Reshaping a nanobody against a Chitinophaga protein

The target is a predicted nucleotidyltransferase from Chitinophaga, or possibly one domain of it: MHTYLTDRLPAIREACLIHRIKTLYVFGSVVDGRFRPGESDIDMWVELKRMRKADQAPTLLQIWLSFQQILACEVDLLPKSAIRGVHFKRYLQLYQVKIFDAEDF

The starting binder is a 114-residue nanobody: QVQLVESGGGLVQAGGSLRLSCAASGSDVSKSWVGWYRQAPGKQRELVAAILSTDIILYADSVKGRFTLSRDNAKNTVYLQMNSLKPEDTAVYYCNVARREQYWGQGTQVTVSS

Here is the predicted structure of the unmutated complex.
Amino acid sequence: MHTYLTDRLPAIREACLIHRIKTLYVFGSVVDGRFRPGESDIDMWVELKRMRKADQAPTLLQIWLSFQQILACEVDLLPKSAIRGVHFKRYLQLYQVKIFDAEDF
Amino acid sequence: QVQLVESGGGLVQAGGSLRLSCAASGSDVSKSWVGWYRQAPGKQRELVAAILSTDIILYADSVKGRFTLSRDNAKNTVYLQMNSLKPEDTAVYYCNVARREQYWGQGTQVTVSS
């Protein structure tokens, strides 16, 4: 996992607590050695804690804005429901890195 | 400076259709979080639909299957196609665009008569 992300993990984890995230994962260039600061996006997928369905999209927006401020780069944020397709799921099983879990706090 | 101009609201009978438009200037909708919120009299503003920067589209349960959110990047414009309209859809509809900051339109009235 690239040091650009690891250096900023404490702030990311604090935002996860504030925004009621259950689990947060990273994948793509930030974990596979291809990440270039100033050029690459950071790919993430998130599971939210239980909440009203009406609150889910507004919560994802606030998370996305917060992570882009903390990381000072483009963030591709996927909700758990967008994790589809056999090939993509297999990729995530092999290469995803969990960076936050609410049960550890 | 970012400006959002909503249009396409109006009065329609129940079961009818409207298409809302939000033309953006000063911000690129193709790289933005874009969406529509609505506020009925005496109620809190609620999300109707949003397109994430990853092109994932999220809908409120109350409109799923009836409303379709889309984006035309060449025109820098966001659309909300509203079908099978109900009186409870009556509200002021607001366009929302976010990248580093959030921007809001002034709203367009949608009134659905029974």
């Amino acid at each position: 996992m690239h040091t650009y992300l690891t250096d900023r993990l404490p702030a990311i984890r604090e935002a996860c607590l504030i925004h009621r995230i259950k689990t947060l994962y990273v994948f793509g260039s930030v974990v596979d050695g291809r990440f270039r600061p100033g050029e690459s996006d950071i790919d993430m997928w998130v599971e939210l804690k239980r909440m009203r369905k009406a609150d889910q999209a507004p919560t994802l927006l606030q998370i996305w804005l917060s992570f882009q401020q903390i990381l000072a780069c483009e963030v591709d944020l996927l909700p758990k429901s967008a994790i589809r397709g056999v090939h993509f799921k297999r990729y995530l099983q092999l290469y995803q890195v969990k960076i936050f879990d609410a049960e550890d706090f | 400076q970012v400006q959002l101009v909503e249009s396409g609201g109006g009065l329609v009978q129940a079961g009818g259709s409207l298409r809302l438009s939000c033309a953006a200037s000063g911000s690129d909708v193709s790289k933005s979080w874009v969406g529509w919120y609505r506020q009925a009299p005496g109620k809190q503003r609620e999300l109707v639909a949003a397109i994430l920067s990853t092109d994932i589209i999220l809908y409120a349960d109350s409109v799923k299957g009836r409303f379709t959110l889309s984006r035309d990047n060449a025109k820098n414009t966001v659309y909300l196609q509203m079908n099978s309209l109900k009186p409870e859809d009556t509200a002021v509809y607001y366009c929302n665009v976010a990248r580093r900051e959030q921007y809001w339109g002034q709203g367009t009235q949608v009134t659905v008569s029974s």

The site includes a helical stretch of the target from Lys53 to Gln68, a loop bearing Cys73 and Glu74, a strand from Asp76 to Pro79, and helical Ala82. Numbering runs sequentially along each chain, without an antibody scheme. All structures and binding changes here are computed, not measured.

Round 1 tries p.Arg99Val in the binder's CDR3 loop. The starting design cannot be placed reliably on the target, so Arg99 has no assignable contacts. Would you keep this variant or drop it?

Prediction: Either way; binding hardly shifts. The placement is still uncertain with valine, and the starting design stays.

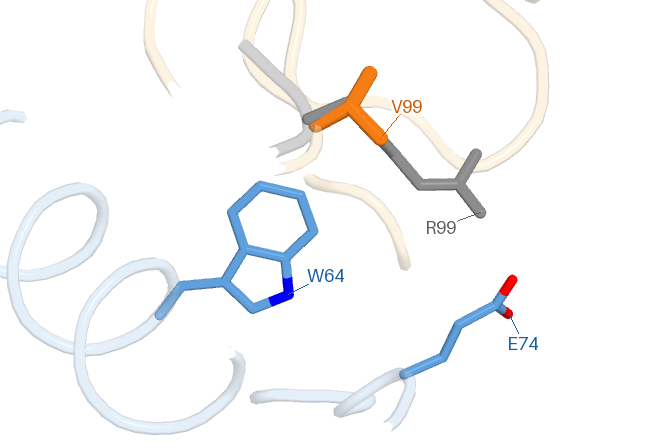
The p.Arg99Val swap, with the old side chain gray, the new one orange, and target Trp64 and Glu74 blue. Throughout, dashed lines are the polar contacts of just the one model drawn; only those that persist from model to model count as bonds in the text.

Round 2 turns to CDR2, where binder Ile56 likewise has no dependable contacts. Gain, loss or no change from p.Ile56Val?

Prediction: Gain. The nanobody now takes a defined position, with Val56 against target Pro79 and Ala82. Valine is one carbon smaller and may fit this nonpolar patch more easily. The swap is carried forward.

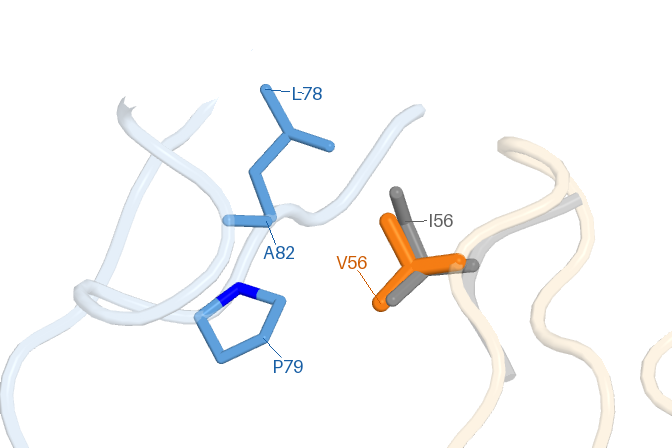
The p.Ile56Val swap with target Leu78, Pro79 and Ala82.

In round 3, binder Thr54 of CDR2 starts out resting on target Asp76 and Leu78. Should you prioritize p.Thr54Asn when choosing which binders to make?

Prediction: No particular reason; binding is about unchanged. Asn54 hydrogen-bonds to target Asp76 and the backbone of Leu77 but gives up Leu78, perhaps an even trade. Threonine stays.

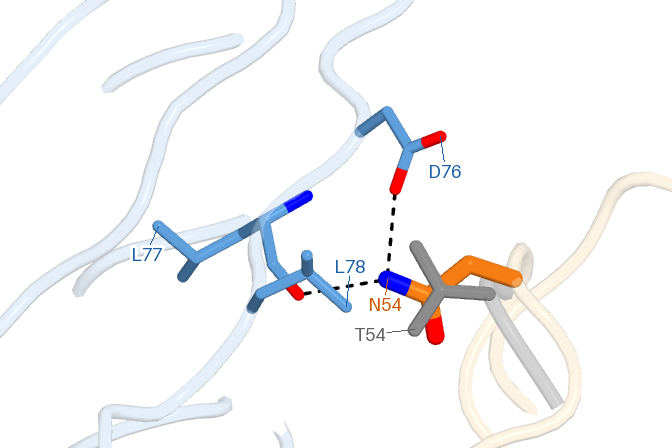
The p.Thr54Asn swap with target Asp76, Leu77 and Leu78.

Round 4 revisits binder Arg99, which now forms a salt bridge with target Glu74 and hydrogen-bonds through its own backbone to target Gln68. Weaker or stronger: the binder with p.Arg99His?

Prediction: Neither. His99 keeps the backbone bond, hydrogen-bonds to Glu74 and leans on target Trp64, while binder Arg100 reaches target Cys73. These contacts may offset the lost salt bridge. The swap is not adopted.

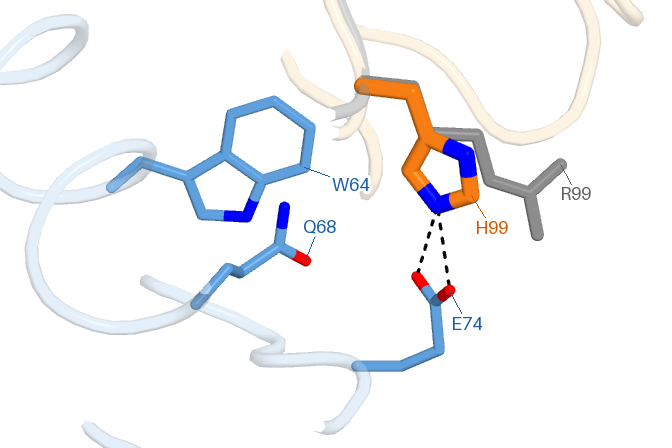
The p.Arg99His swap with target Trp64, Gln68 and Glu74.

Round 5 tries p.Val56Ile/p.Asn96Arg. Binder Val56 sits on target Pro79 and Ala82, and CDR3's Asn96 grazes target Leu61. Would this variant bind less well than the best design so far?

Prediction: Yes, far less well. The binder loses its defined position, and both swaps are discarded. Undoing the round 2 gain could be enough to explain this, so arginine's part is unknown.

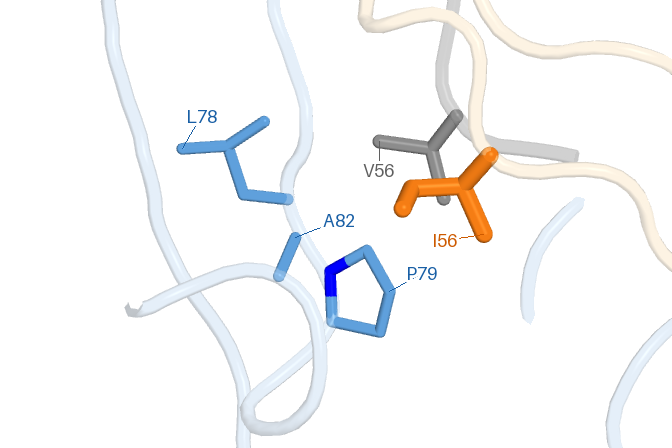
The p.Val56Ile swap with target Leu78, Pro79 and Ala82.

Round 6 concerns binder Ser53 in CDR2, which lies against target Trp64. What is the effect of p.Ser53Ala on binding?

Prediction: Neutral. Alanine touches the same ring, suggesting that the serine hydroxyl adds little. Serine remains.

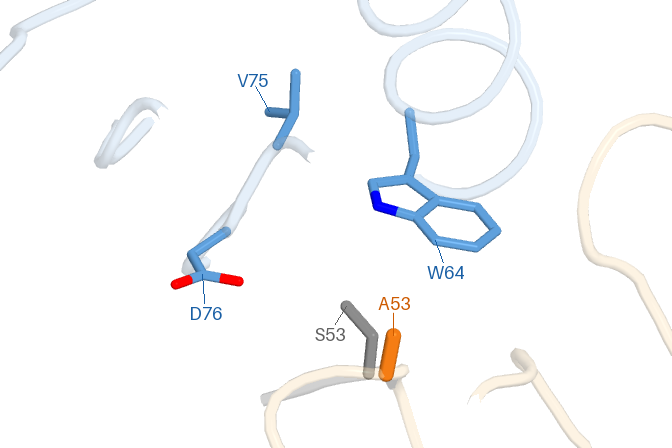
The p.Ser53Ala swap with target Trp64, Val75 and Asp76.

Round 7 tries p.Ala98Ile/p.Arg99Lys in CDR3. Binder Ala98 brushes target Leu61, Trp64 and Leu65, while binder Arg99 bonds to target Gln68 and Glu74. Would you keep this variant or drop it?

Prediction: Drop it; binding suffers badly. No reliable complex emerges. Lysine preserves the charge, and histidine is tolerated at that position, so crowding of the target helix by isoleucine is a plausible cause, though neither swap is tested alone.

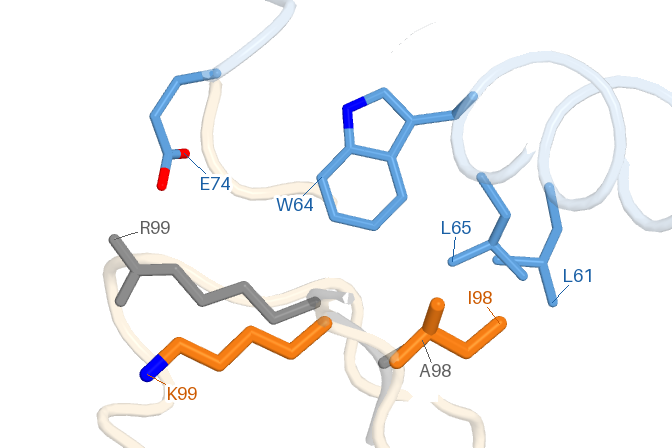
The p.Ala98Ile/p.Arg99Lys variant overlaid on the earlier pose, with target Leu61, Trp64, Leu65 and Glu74.

In round 8, binder Trp33 of CDR1 covers target Ala57, Leu60, Leu61 and Trp64, while CDR2's Tyr59 has no consistent partner. Gain, loss or no change from p.Trp33Phe/p.Tyr59Phe?

Prediction: A large gain. Phe33 keeps those contacts except Leu60, Phe59 still has no regular partner, and binder framework residue Tyr37 now meets target Pro58. The smaller ring at 33 may let the nanobody settle closer, but the credit belongs to the pair. Both are carried forward.

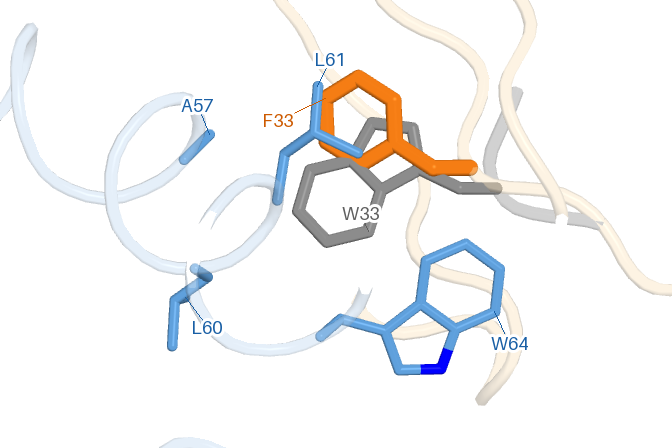
The p.Trp33Phe swap with target Ala57, Leu60, Leu61 and Trp64.

Round 9 tries p.Phe33Tyr/p.Ser53Lys. Both binder residues touch target Trp64, and Phe33 also meets target Ala57 and Leu61. Should you prioritize this variant?

Prediction: No, deprioritize it; binding falls sharply. The binder can no longer be placed with confidence. A hydroxyl or a long charged side chain could be costly to bury on this nonpolar surface, and either might be responsible.

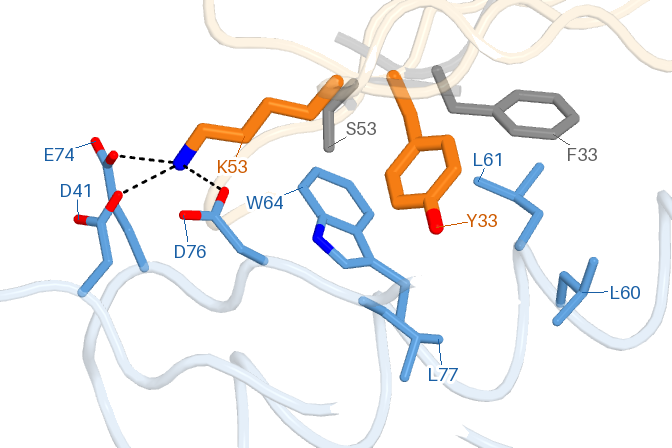
The p.Phe33Tyr/p.Ser53Lys swaps with target residues including Leu60, Leu61, Trp64, Glu74 and Asp76.

In round 10, binder Lys31 of CDR1 skims target Trp64, and CDR2's Leu58 rests on target Ala57. Weaker or stronger: the binder with p.Lys31Thr/p.Leu58Met?

Prediction: Stronger. Thr31 still only skims Trp64, whereas Met58 spreads across target Gln56, Ala57 and Leu60. Methionine's flexible reach is the more visible explanation, although its effect is not isolated. Both swaps join the best design so far.

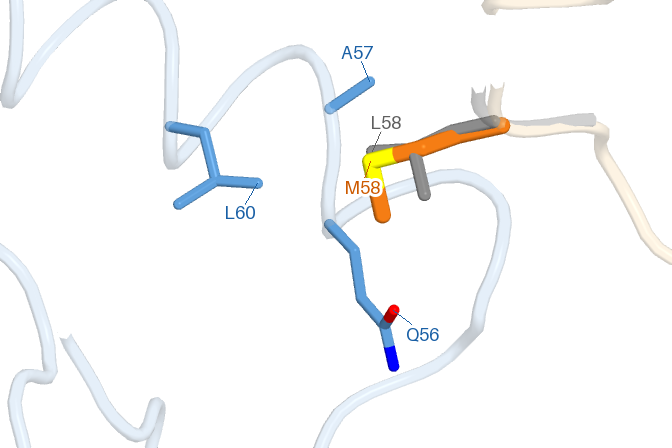
The p.Leu58Met swap with target Gln56, Ala57 and Leu60.

Round 11 applies p.Thr54Asn to the updated binder, whose Thr54 still lies on target Asp76 and Leu78. Would this variant bind less well than the best design so far?

Prediction: No, it would bind better. Asn54 again hydrogen-bonds to target Asp76 and the Leu77 backbone, as suits an amide beside a strand, while binder Phe33 loses touch with target Trp64. The swap is kept. The contacts do not explain the difference from round 3, but the intervening swaps may have altered the fit.

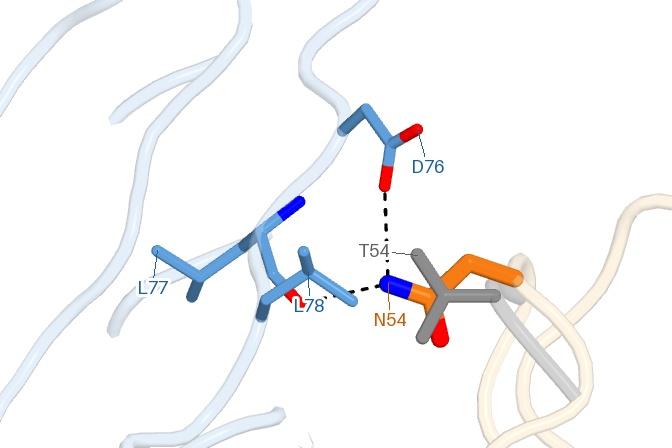
The p.Thr54Asn swap beside target Asp76, Leu77 and Leu78.

In round 12, binder Phe33 rests on target Ala57 and Leu61, and CDR3's Arg100 forms a salt bridge with target Glu74. What is the effect of p.Phe33Ile/p.Arg100Ser on binding?

Prediction: Strongly negative. The complex becomes uncertain, and the pair is set aside. It removes both a flat ring and a complementary charge, and either loss could matter.

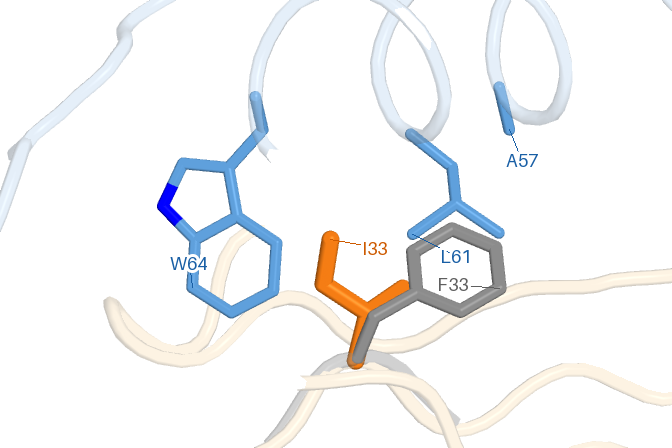
The p.Phe33Ile swap overlaid on the earlier pose, with target Ala57, Leu61 and Trp64.

Round 13 tries p.Phe33Met alone, replacing the binder ring that lies on target Ala57 and Leu61. Would you keep this variant or drop it?

Prediction: Drop it; binding suffers greatly. No dependable arrangement remains. Nonpolar character alone seems insufficient here, and the helix probably suits a rigid aromatic ring better than a flexible chain.

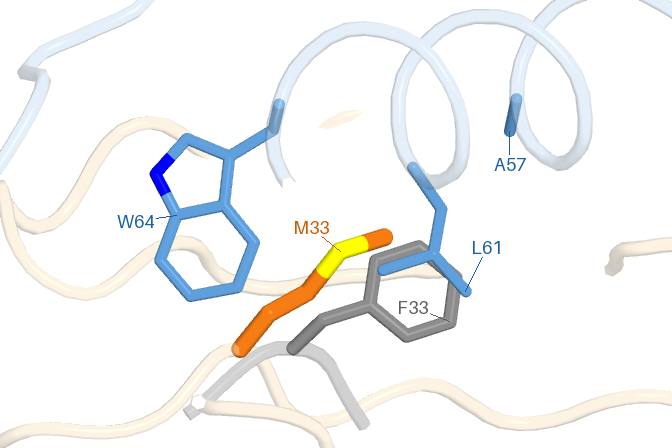
The p.Phe33Met swap with target Ala57, Leu61 and Trp64.

Round 14 tries p.Leu52Phe/p.Asn54Asp in CDR2. Binder Leu52 touches target Pro79, and binder Asn54 bonds to target Asp76 and Leu77. Should you prioritize this variant?

Prediction: No, deprioritize it; binding falls steeply. Phe52 moves onto target Leu60, Trp64 and Leu77, and Asp54 makes no lasting contact. Binder Phe33 and Arg100 pick up target Trp64 and Cys73, but binder Tyr37, Ser53 and Ala60 lose target Pro58, Trp64 and Ala54, respectively. The bulkier ring may displace the binder, and Asp54 may be repelled by the target's Asp76.

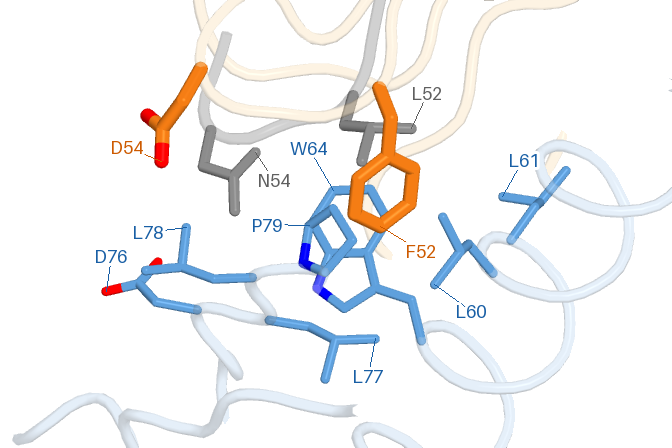
The p.Leu52Phe/p.Asn54Asp swaps with target residues including Leu60, Trp64, Asp76, Leu77 and Pro79.

Round 15 changes only binder Leu52, which sits against target Pro79. Gain, loss or no change from p.Leu52Tyr?

Prediction: A large loss. The nanobody has no trustworthy placement, so leucine stays. Together with round 14, this suggests that an aromatic ring is too bulky at this position.

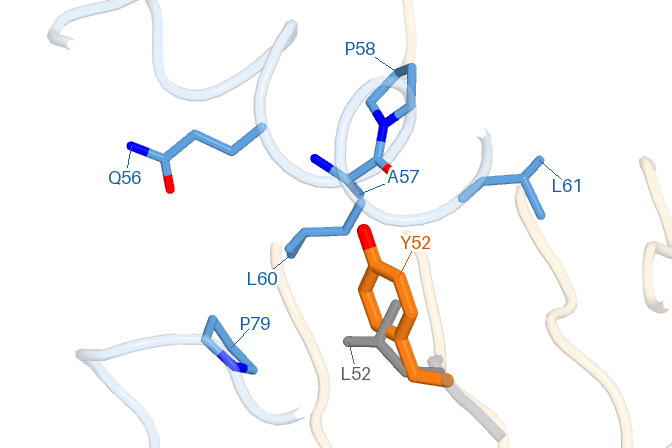
The p.Leu52Tyr swap overlaid on the earlier pose, with target residues including Ala57, Leu60, Leu61 and Pro79.

Round 16 involves CDR3, where binder Arg99 bonds to target Gln68 and Glu74, and binder Gln102 lies along target Leu61 and Leu65. Weaker or stronger: the binder with p.Arg99Leu/p.Gln102Val?

Prediction: Much weaker. The complex is no longer well defined, and neither swap is kept. Leucine offers Glu74 no polar partner, unlike arginine or histidine, and valine may be too short to reach the target's leucines. The two effects cannot be separated.

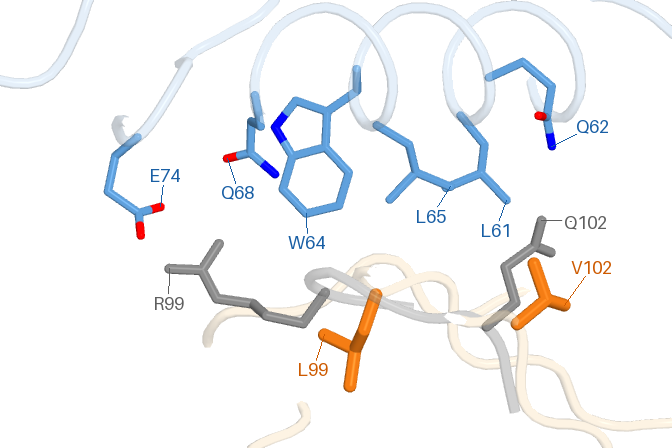
The p.Arg99Leu/p.Gln102Val variant overlaid on the earlier pose, with target residues including Leu61, Leu65, Gln68 and Glu74.

The best design overall comes from round 11 and carries p.Lys31Thr/p.Trp33Phe/p.Thr54Asn/p.Ile56Val/p.Leu58Met/p.Tyr59Phe. Its interface is modelled with confidence, and it is predicted to bind far better than the start.

Its sequence is: QVQLVESGGGLVQAGGSLRLSCAASGSDVSTSFVGWYRQAPGKQRELVAAILSNDVIMFADSVKGRFTLSRDNAKNTVYLQMNSLKPEDTAVYYCNVARREQYWGQGTQVTVSS

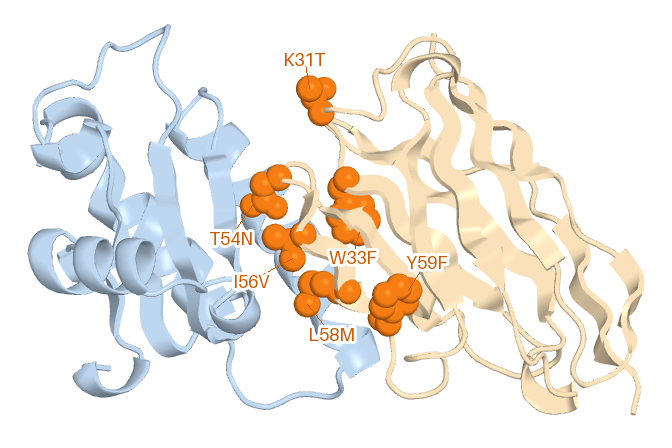
The final complex, with the target pale blue, the binder pale orange, and side chains that differ from the start as orange spheres.

Against the target's helix, the predictions favor closely fitted nonpolar side chains: binder Phe33 on target Ala57 and Leu61, and binder Met58 across target Gln56, Ala57 and Leu60, though each arrived with a second swap. The binder's framework Tyr37 and Leu47 cover target Pro58, while its small Ala98 and longer Gln102 meet target Leu61.

Along the strand, they favor modest aliphatic residues, binder Leu52 and Val56, around target Pro79, and a neutral amide at binder 54 for target Asp76 and the Leu77 backbone. Binder Arg99 and Arg100 complement target Glu74, with histidine tolerated at 99 in an earlier design.

The predictions disfavor methionine at binder 33, aromatic bulk at 52 and isoleucine at 56. Less certainly, since the evidence comes from paired swaps, they also argue against tyrosine or isoleucine at 33, large residues at 53 or 98, an acid at 54, and removing the polar partners of target Glu74.